The target was a bacterial cold-shock protein.

Target sequence: MSGRSRQSQRRTGVVKFFNLTRGYGFIRPDGEGPDVFVHITAVNRAGMAALETGMRLSFILEPAPGGRGVQAGELQLLDGTEAERS

Starting minibinder sequence: SEEEEELEKLSKEVEKLLKKLTKGSLKEAIKLIKDYSKKFLSEDDYEWMQYILDLVDESIDDSDDKDQLKEAIKAVFDMFRSILEKEQQQ

The two are predicted to dock like this:
């Protein structure tokens, strides 16, 4: 009935690279727009230890810490998204 | 426009530095992008760019993967250009 998250548009994209040592990477969005910065804290919140080049994700743009910039948040892995348990 | 010409100059210089693919040339590329970001972007966008550029700069000291660092700098430069183009377009 309710509870669907429609406040921000979800985007999809492909991980361009992820640097494990410094805990950051970039996602190339499928649509228009620049590559989107992603920090390891968002990756961990999504239940992943790291990202790999070529992974497909859905995500939203959310405020970056300490500023007005944006970064990827609420990541969901598209390749393994059907990990449903009945 | 004059900004487009400066951006093309910056793009060529950044590509030149990335082709050298040394720690020194990568740090120089970051510095150029940082200087131009301070000059052309709003204060809020510059703070965001500075934060990302500093992360990438620190990566240069810790990483042996220069190709990944090159891709990081290219991504940050593309982000800079996209932000600036949005601010210039009506």
């Amino acid at each position: 009935m309710s509870g669907r998250s429609r406040q921000s548009q979800r985007r999809t994209g492909v991980v361009k690279f992820f640097n494990l040592t410094r805990g950051y990477g970039f996602i190339r969005p499928d649509g228009e727009g620049p590559d989107v910065f992603v920090h390891i804290t968002a990756v961990n919140r999504a239940g992943m230890a790291a990202l790999e080049t070529g992974m497909r994700l859905s995500f939203i743009l959310e405020p970056a810490p300490g500023g007005r910039g944006v970064q990827a948040g609420e990541l969901q892995l598209l390749d393994g998204t059907e990990a449903e348990r009945s | 426009s004059e900004e487009e010409e400066e951006l093309e100059k910056l793009s060529k210089e950044v590509e030149k530095l990335l082709k050298k693919l040394t720690k020194g040339s990568l740090k120089e590329a970051i510095k150029l992008i940082k200087d131009y970001s301070k000059k052309f972007l709003s204060e809020d966008d510059y703070e965001w760019m500075q934060y990302i550029l500093d992360l990438v700069d620190e990566s240069i000291d810790d990483s042996d993967d220069k190709d990944q660092l090159k891709e990081a700098i290219k991504a940050v430069f593309d982000m800079f250009r996209s932000i600036l183009e949005k601010e210039q377009q009506q």

All structures and effects on binding described here were computed predictions, not laboratory measurements.

## Step 1: W48Y+D62N

Both changes fell in helix 3 of the binder, where W48 rested against target F37, A64 and Q71, and D62 formed a salt bridge with target R22. The pair was predicted to be deleterious, so the starting design remained the baseline. The tyrosine lay against target G69 and V70 instead, while the asparagine only grazed target T21 and R22. Losing the charge pair may have hurt, as may the shifted ring.

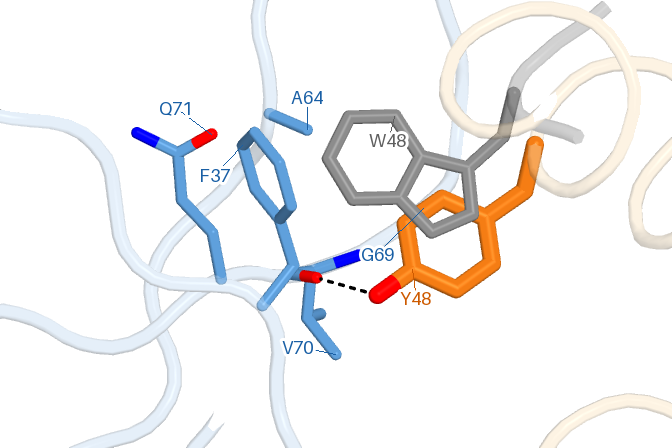
W48Y with target F37, A64, G69, V70 and Q71, showing the old side chain in gray, the new one in orange and target residues in blue. Only one of the repeated predictions is pictured each time, with dashes for its possible hydrogen bonds; the text goes by what most predictions agree on, which may be fewer bonds.

## Step 2: W48N+A72V

Binder W48, next to target F37, A64 and Q71, became asparagine, and A72 in helix 4, which touched target F17, became valine. This was predicted to impair binding and was not kept. The valine reached both F17 and F26 of the target, but the asparagine made only faint contact with target A64 and G69. A small polar side chain probably could not replace the broad surface of an aromatic ring.

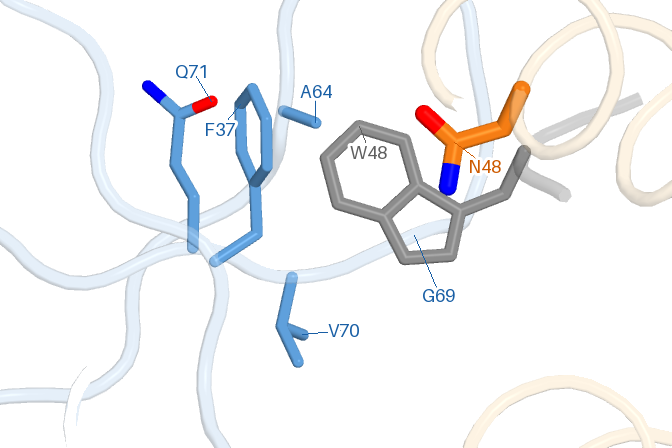
W48N with target F37, A64, G69, V70 and Q71.

## Step 3: V56F+E71W

In the baseline, V56 in helix 3 sat against target Y24, and E71 in helix 4 just brushed target K16. Making both aromatic was expected to reduce affinity, and the baseline stood. The phenylalanine contacted target Y24 and F26 and the tryptophan lay along target K16, but binder W48 lost target F37 and Q71. The added bulk may have gained local contact at the expense of fit elsewhere.

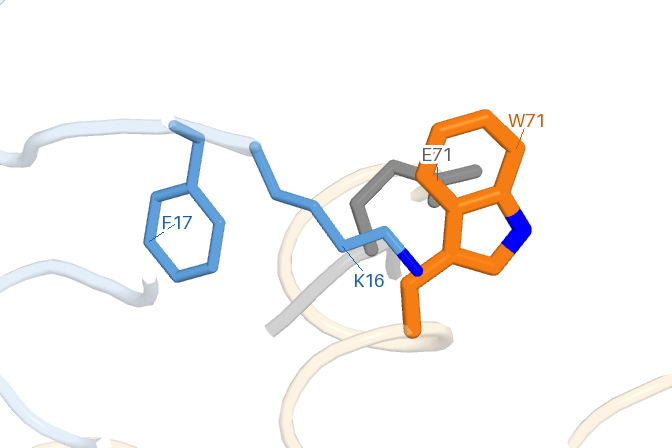
E71W beside target K16 and F17.

## Step 4: L55I+A72Q

This step altered binder L55, which leaned on target F37 from helix 3, and binder A72, which met target F17. It was predicted to be severely damaging and was discarded. The glutamine kept the F17 contact and hydrogen-bonded to target N19 and Y24, while the isoleucine touched target Y24 instead of F37. The new hydrogen bonds may not have repaid the loss of cover on F37 or the cost of burying an amide.

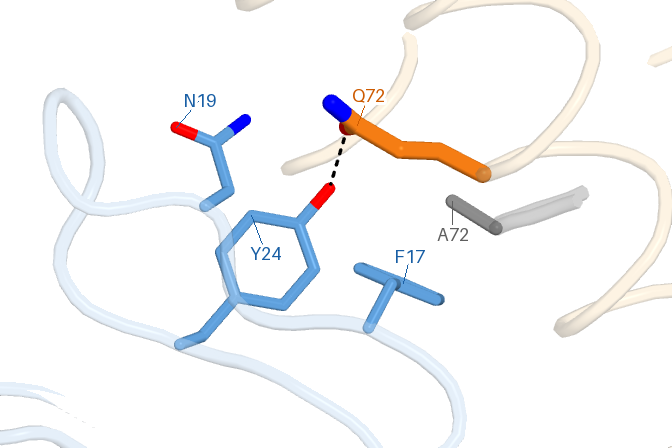
A72Q among target F17, N19 and Y24.

## Step 5: W48F+A75S

Binder W48 contacted target F37, A64 and Q71, while A75 in helix 4 lay against target F26 and D35. Changing them to phenylalanine and serine was predicted to improve binding, and this design became the baseline.

The smaller ring settled against target A64 and G69. The serine kept the contacts of the alanine and added hydrogen bonds to target K16 and D35. A small hydroxyl group plausibly suited this spot, where an aromatic surface meets charged residues, although neither change could be credited alone.

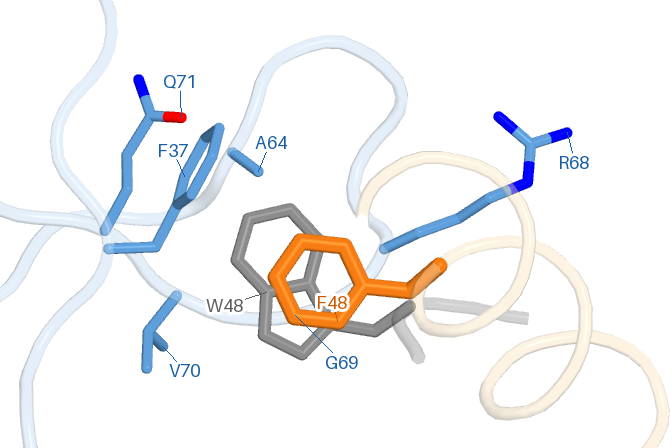
W48F with target F37, A64, R68, G69, V70 and Q71.

## Step 6: E47D+L55G+E71L

In the new baseline, binder E47 had no stable partner, L55 covered target Y24 and F37, and binder E71 formed a salt bridge with target K16. The three changes were expected to reduce affinity sharply and were dropped. The aspartate only skimmed target R68, as the glycine did target Y24. The leucine touched K16 without pairing with its charge, and binder Y51 lost a hydrogen bond to target H39. Uncovering the aromatic rings and removing the salt bridge were both likely costs.

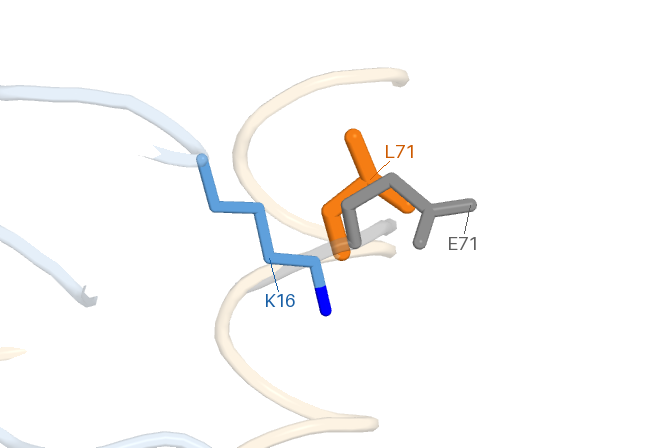
E71L next to target K16.

## Step 7: E47N+I52L

These helix 3 changes involved E47, which made no lasting contact, and I52, which pressed against target F37. Together they were predicted to be neutral, leaving the baseline in place. The asparagine also found no partner, and the leucine still met F37, suggesting that either aliphatic side chain could serve there. The hydrogen bond from binder Y51 to target H39 disappeared again, this time without evident cost.

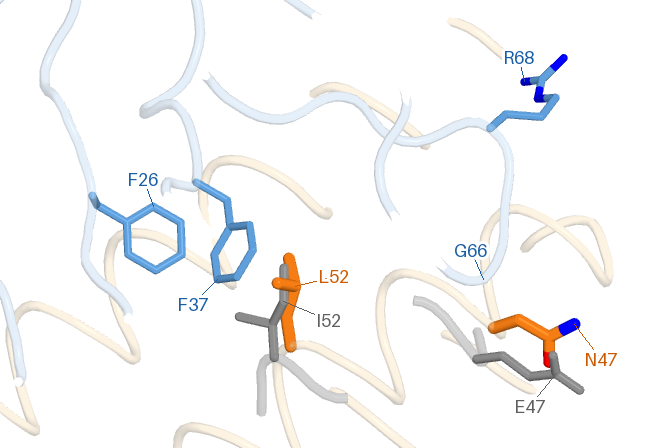
I52L and E47N with target F26, F37, G66 and R68.

## Step 8: Y51L+S59M+A72I

In helix 3, Y51 touched target F37 and hydrogen-bonded to target H39, while binder S59 hydrogen-bonded to target N19 and Y24. Binder A72 faced target F17. Replacing all three was predicted to be highly deleterious, and the variant was set aside. It could not be placed reliably on the target, so there were no new contacts to interpret. Crowding from enlarging two small residues at once was one possible cause.

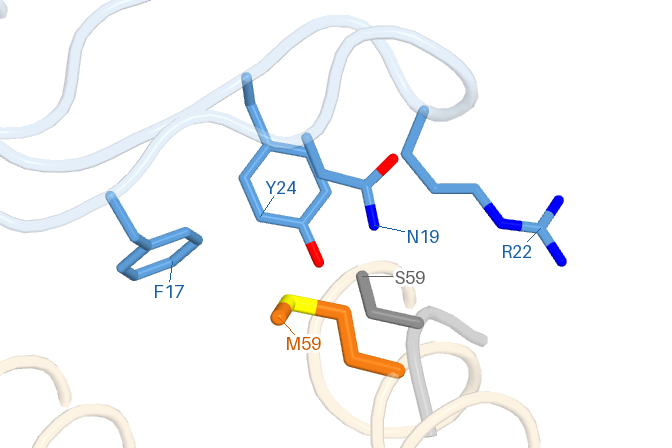
S59M with target F17, N19, R22 and Y24.

## Step 9: Y51F+A72R

Binder Y51, the partner of target F37 and H39, gave up its hydroxyl group, and binder A72, beside target F17, became arginine. This was predicted to impair binding greatly, and neither change was retained. Again no dependable bound arrangement emerged, leaving no contacts to explain the result. A long, charged side chain facing F17 was the more drastic change chemically, but it was not tested alone.

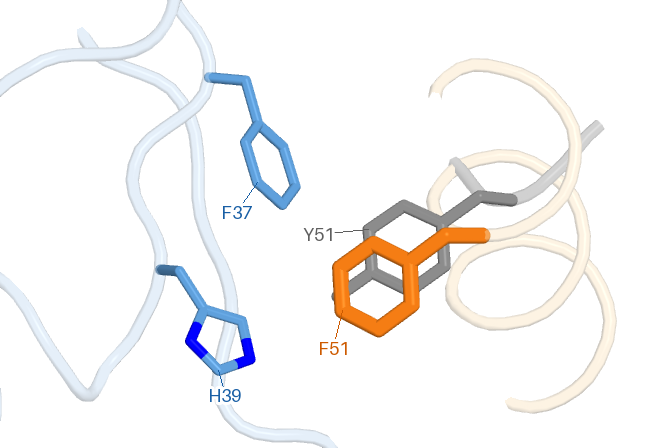
Y51F with target F37 and H39.

## Step 10: D44Y+S59W+E71D

Before this step, D44 in helix 3 grazed target R68, binder S59 hydrogen-bonded to target N19 and Y24, and binder E71 paired with target K16. The combination was predicted to be very damaging, so the baseline held. The tyrosine scarcely reached target G67. The tryptophan lay against target F17, N19 and Y24 without the serine's hydrogen bonds, and the shorter aspartate touched K16 without a salt bridge. Excess bulk at 59 and insufficient reach at 71 were plausible reasons.

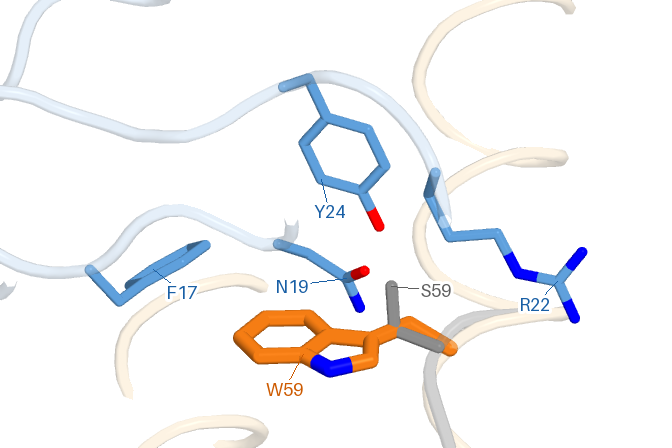
S59W among target F17, N19, R22 and Y24.

## Step 11: F48W+S75M

Binder F48, against target A64 and G69, returned to tryptophan, while binder S75, hydrogen-bonded to target K16 and D35, became methionine. The pair was expected to reduce affinity and was not adopted. Both side chains touched more of the target: F37, A64, R68 and G69 for the tryptophan, and K16, F17, F26 and D35 for the methionine. However, the serine's hydrogen bonds vanished, along with the salt bridge from binder E71 to K16. Wider contact apparently did not make up for that polar network.

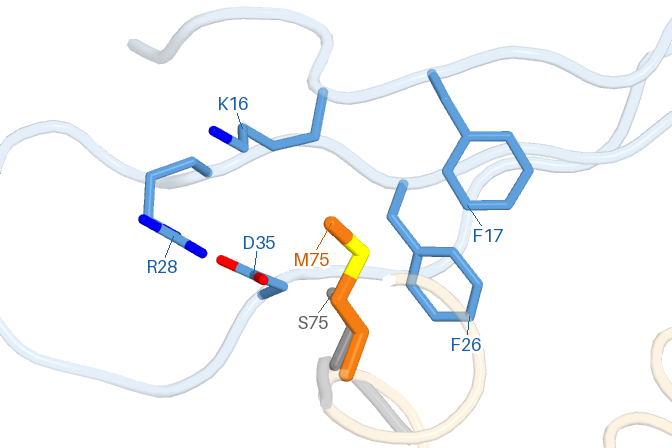
S75M with target K16, F17, F26, R28 and D35.

## Step 12: E58D+A72L

E58 in helix 3 formed a salt bridge with target R22, and binder A72 touched target F17. The changes were predicted to be tolerated, with no clear gain, and were not carried forward. The aspartate stayed against R22 without the salt bridge, and the leucine spanned target F17 and F26. Either that bridge mattered little or the leucine offset its loss. Size alone evidently did not rule out a residue at 72.

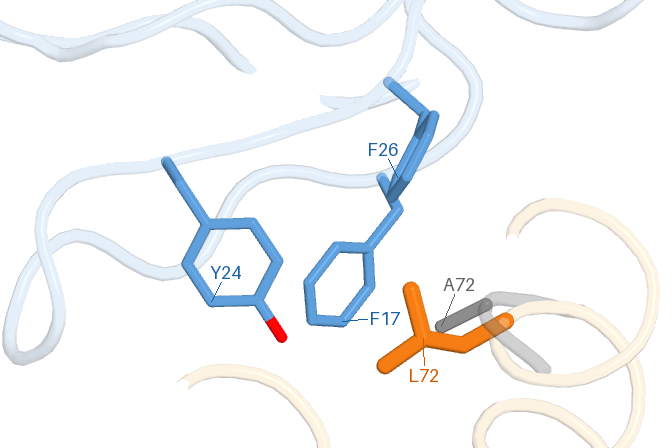
A72L beside target F17, Y24 and F26.

## Step 13: V56I+A72G+M79I

All three binder residues faced aromatic rings: V56 met target Y24, while in helix 4 A72 met target F17 and M79 met target F26. The set was predicted to be beneficial and became the baseline.

Binder I56 now reached target F26 as well as Y24, and binder I79 contacted target F26 and D35. The glycine made only light contact with target F17 and F26. Removing a methyl group may have let the branched side chains fit more closely, but the individual contributions were not separated.

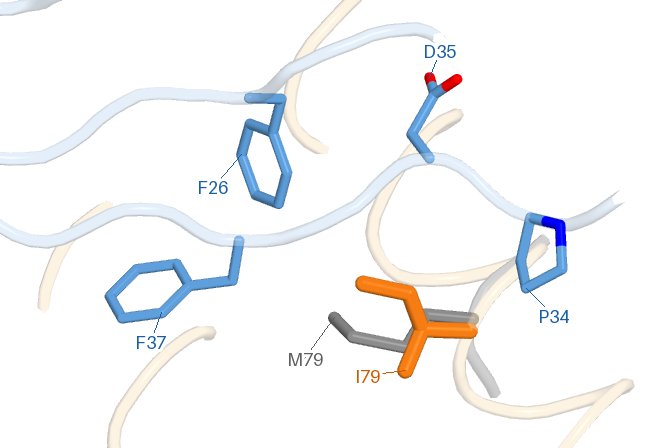
M79I with target F26, P34, D35 and F37.

## Step 14: Y51D+E71D+S75T

Binder Y51 rested on target F37. Binder E71 touched target F17 and held target K16 through a salt bridge and a backbone hydrogen bond, and binder S75 hydrogen-bonded to target K16 and D35. Changing all three was predicted to be strongly deleterious, and the baseline was retained.

Binder D51 had no stable contact. D71 still touched target K16, and T75 touched target F26 and D35, but their polar bonds were gone. Binder Q68 and S82 also lost their links to target N19 and P34, respectively. Disruption around K16 probably contributed, and new contacts from binder D44 and D45 to target G66 and R68 did not compensate.

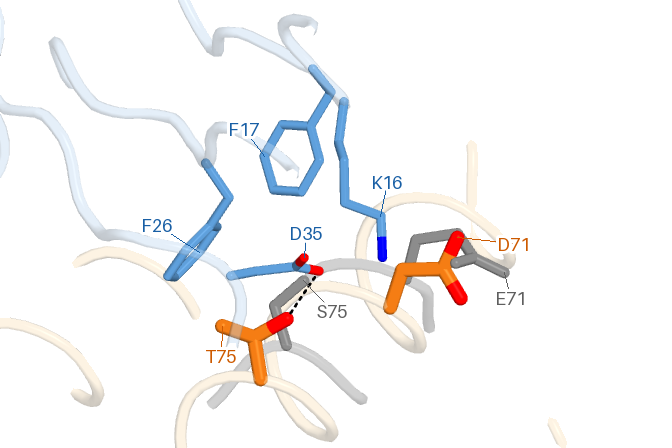
S75T and E71D with target K16, F17, F26 and D35.

## Step 15: S59A+V76T

Binder S59 hydrogen-bonded to target N19 and Y24, and V76 in helix 4 sat against target F26. These changes were expected to enhance affinity, and both entered the baseline.

The alanine rested against Y24, while the threonine only brushed F26. Binder I56 lost its contact with F26, and binder E71 lost its backbone hydrogen bond with target K16. These contacts did not explain the gain. One possibility was that the serine's hydrogen bonds had not repaid the cost of removing its hydroxyl from water.

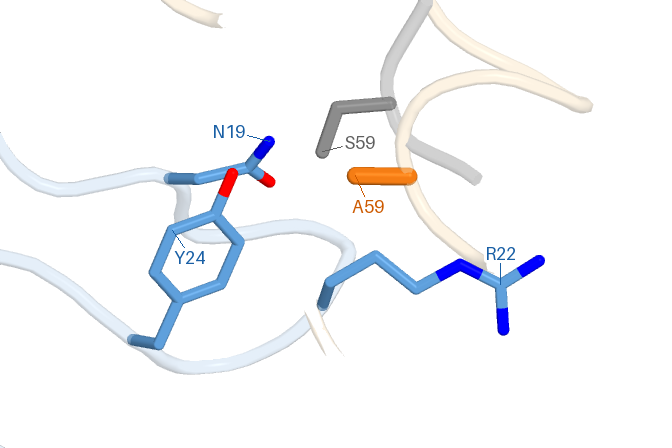
S59A near target N19, R22 and Y24.

## Step 16: Y51K+E58G+S82A

At this point binder Y51 contacted target F37 and P65, binder E58 lay along target R22, and S82 in helix 4 touched target P34. The three changes were predicted to be advantageous and were carried forward.

The lysine had no consistent partner, the glycine made a backbone hydrogen bond with R22, and the alanine stayed against P34, a reasonable match for a nonpolar ring. Elsewhere, binder D44 gained contact with target G66, binder D45 hydrogen-bonded to the backbone of target R68, and binder I83 met that same arginine. The benefit may therefore have been indirect, through a closer fit to this target loop.

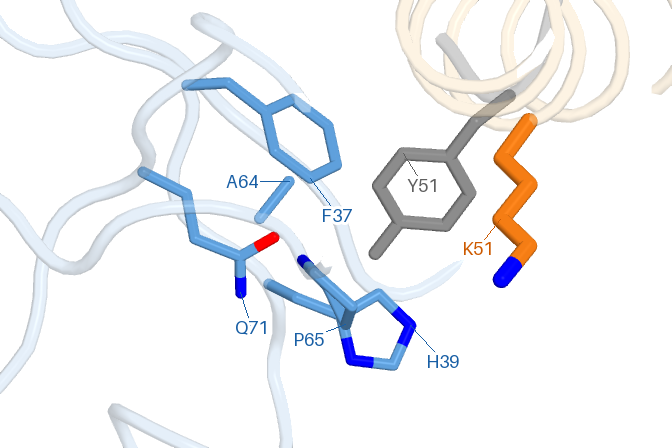
Y51K with target F37, H39, A64, P65 and Q71.

## Step 17: K51F+D78G

Binder K51 had no lasting contact, and D78 in helix 4 only skimmed target P34. Their replacement was predicted to be neutral, and the baseline did not move. The glycine remained marginal. The phenylalanine engaged target F37 and H39, but binder F48 lost target V70 and binder I83 lost target R68. Gains on the target's strands may have been cancelled by losses in and beside its loop.

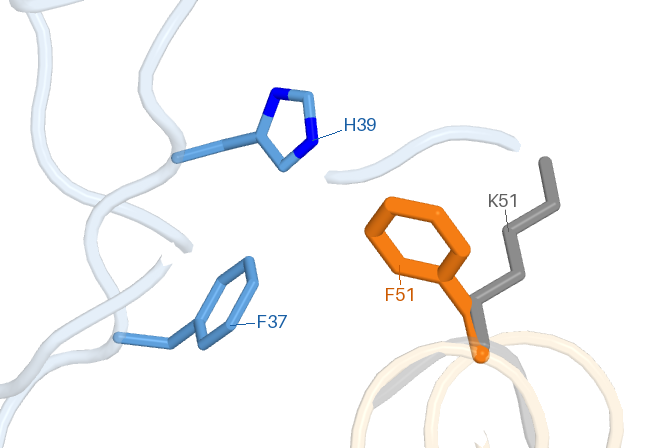
K51F beside target F37 and H39.

## Step 18: F48N+E87D

Binder F48 nestled against target A64, G69 and V70, while E87, late in helix 4, grazed target R68. This step was predicted to impair binding severely and was rejected. The aspartate grazed R68 as before, but the asparagine hardly reached A64 and G69. Binder I79 also lost target F26, and binder I83 lost target R68 and G69. As in step 2, removing the ring was the likelier cause, and here it seemed to loosen helix 4 contacts too.

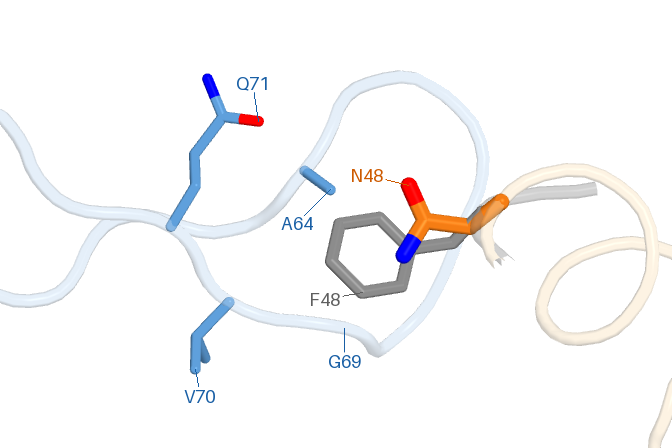
N48 in place of F48 (F48N), with target A64, G69, V70 and Q71.

## Step 19: A59S+G72A+S75A

This step restored three starting residues. Binder A59 lay against target Y24, G72 lightly touched target F17 and F26, and S75 hydrogen-bonded to target K16 and D35. The reversion was predicted to be damaging and was not kept.

Binder S59 regained its hydrogen bonds to target N19 and Y24, and A72 again met target F17. Binder A75 still touched target F26 and D35 but lacked the serine's bonds. Binder Q68 lost its hydrogen bond to N19, and binder A82 lost target P34. The result suggested that a hydroxyl was more useful at 75 than at 59, without isolating either position.

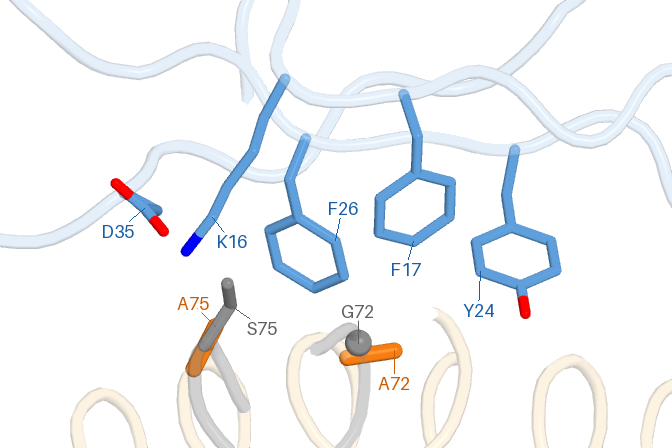
S75A and G72A with target K16, F17, Y24, F26 and D35.

## The final design

The best design came from step 16 and was predicted to bind far better than the starting one, with a confidently modelled interface. It carried W48F+Y51K+V56I+E58G+S59A+A72G+A75S+V76T+M79I+S82A.

Final sequence: SEEEEELEKLSKEVEKLLKKLTKGSLKEAIKLIKDYSKKFLSEDDYEFMQKILDLIDGAIDDSDDKDQLKEGIKSTFDIFRAILEKEQQQ

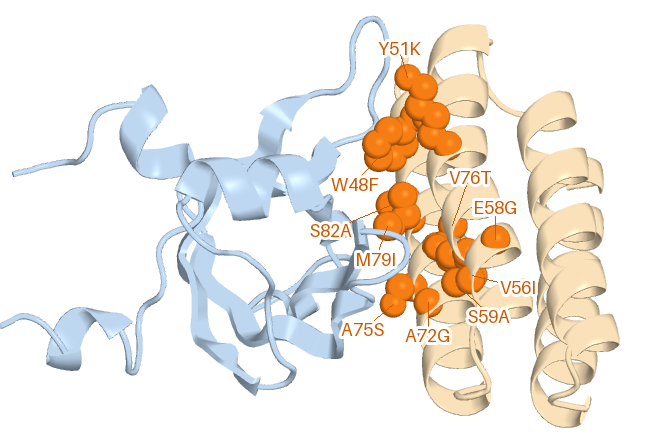
The whole final complex, with the target in pale blue, the binder in pale orange and side chains that differ from the start as orange spheres.

## What the target wanted

The predictions favored moderately sized nonpolar side chains from helices 3 and 4 over the target's aromatic strands. Binder I52 and L55 covered target F37, binder L55, I56 and the small A59 covered target Y24, and binder I79 covered target F26. Leucine was also tolerated at 52. Phenylalanine was preferred at binder position 48, against target A64, G69 and V70, while binder D44, D45, I83 and K86 engaged the target loop from G66 to G69.

Around this core, the favored polar residues were glutamate at 71 for target K16, serine at 75 for target K16 and D35, glutamine at 68 for target N19, and aspartate at 62 for target R22. Neither a ring at 51 nor an acid at 58 appeared necessary.

The predictions disfavored designs with asparagine at 48, glycine or isoleucine at 55, bulky residues at 59, or replacements for E71 and S75. At 72, glycine appeared in the best design and leucine was tolerated, whereas glutamine, arginine and the beta-branched residues occurred only in poorer variants. Because changes always came in groups, these preferences remained inferences. Overall, the predictions favored a close fit with the network around target K16 and D35 intact over larger side chains that simply touched more of the target.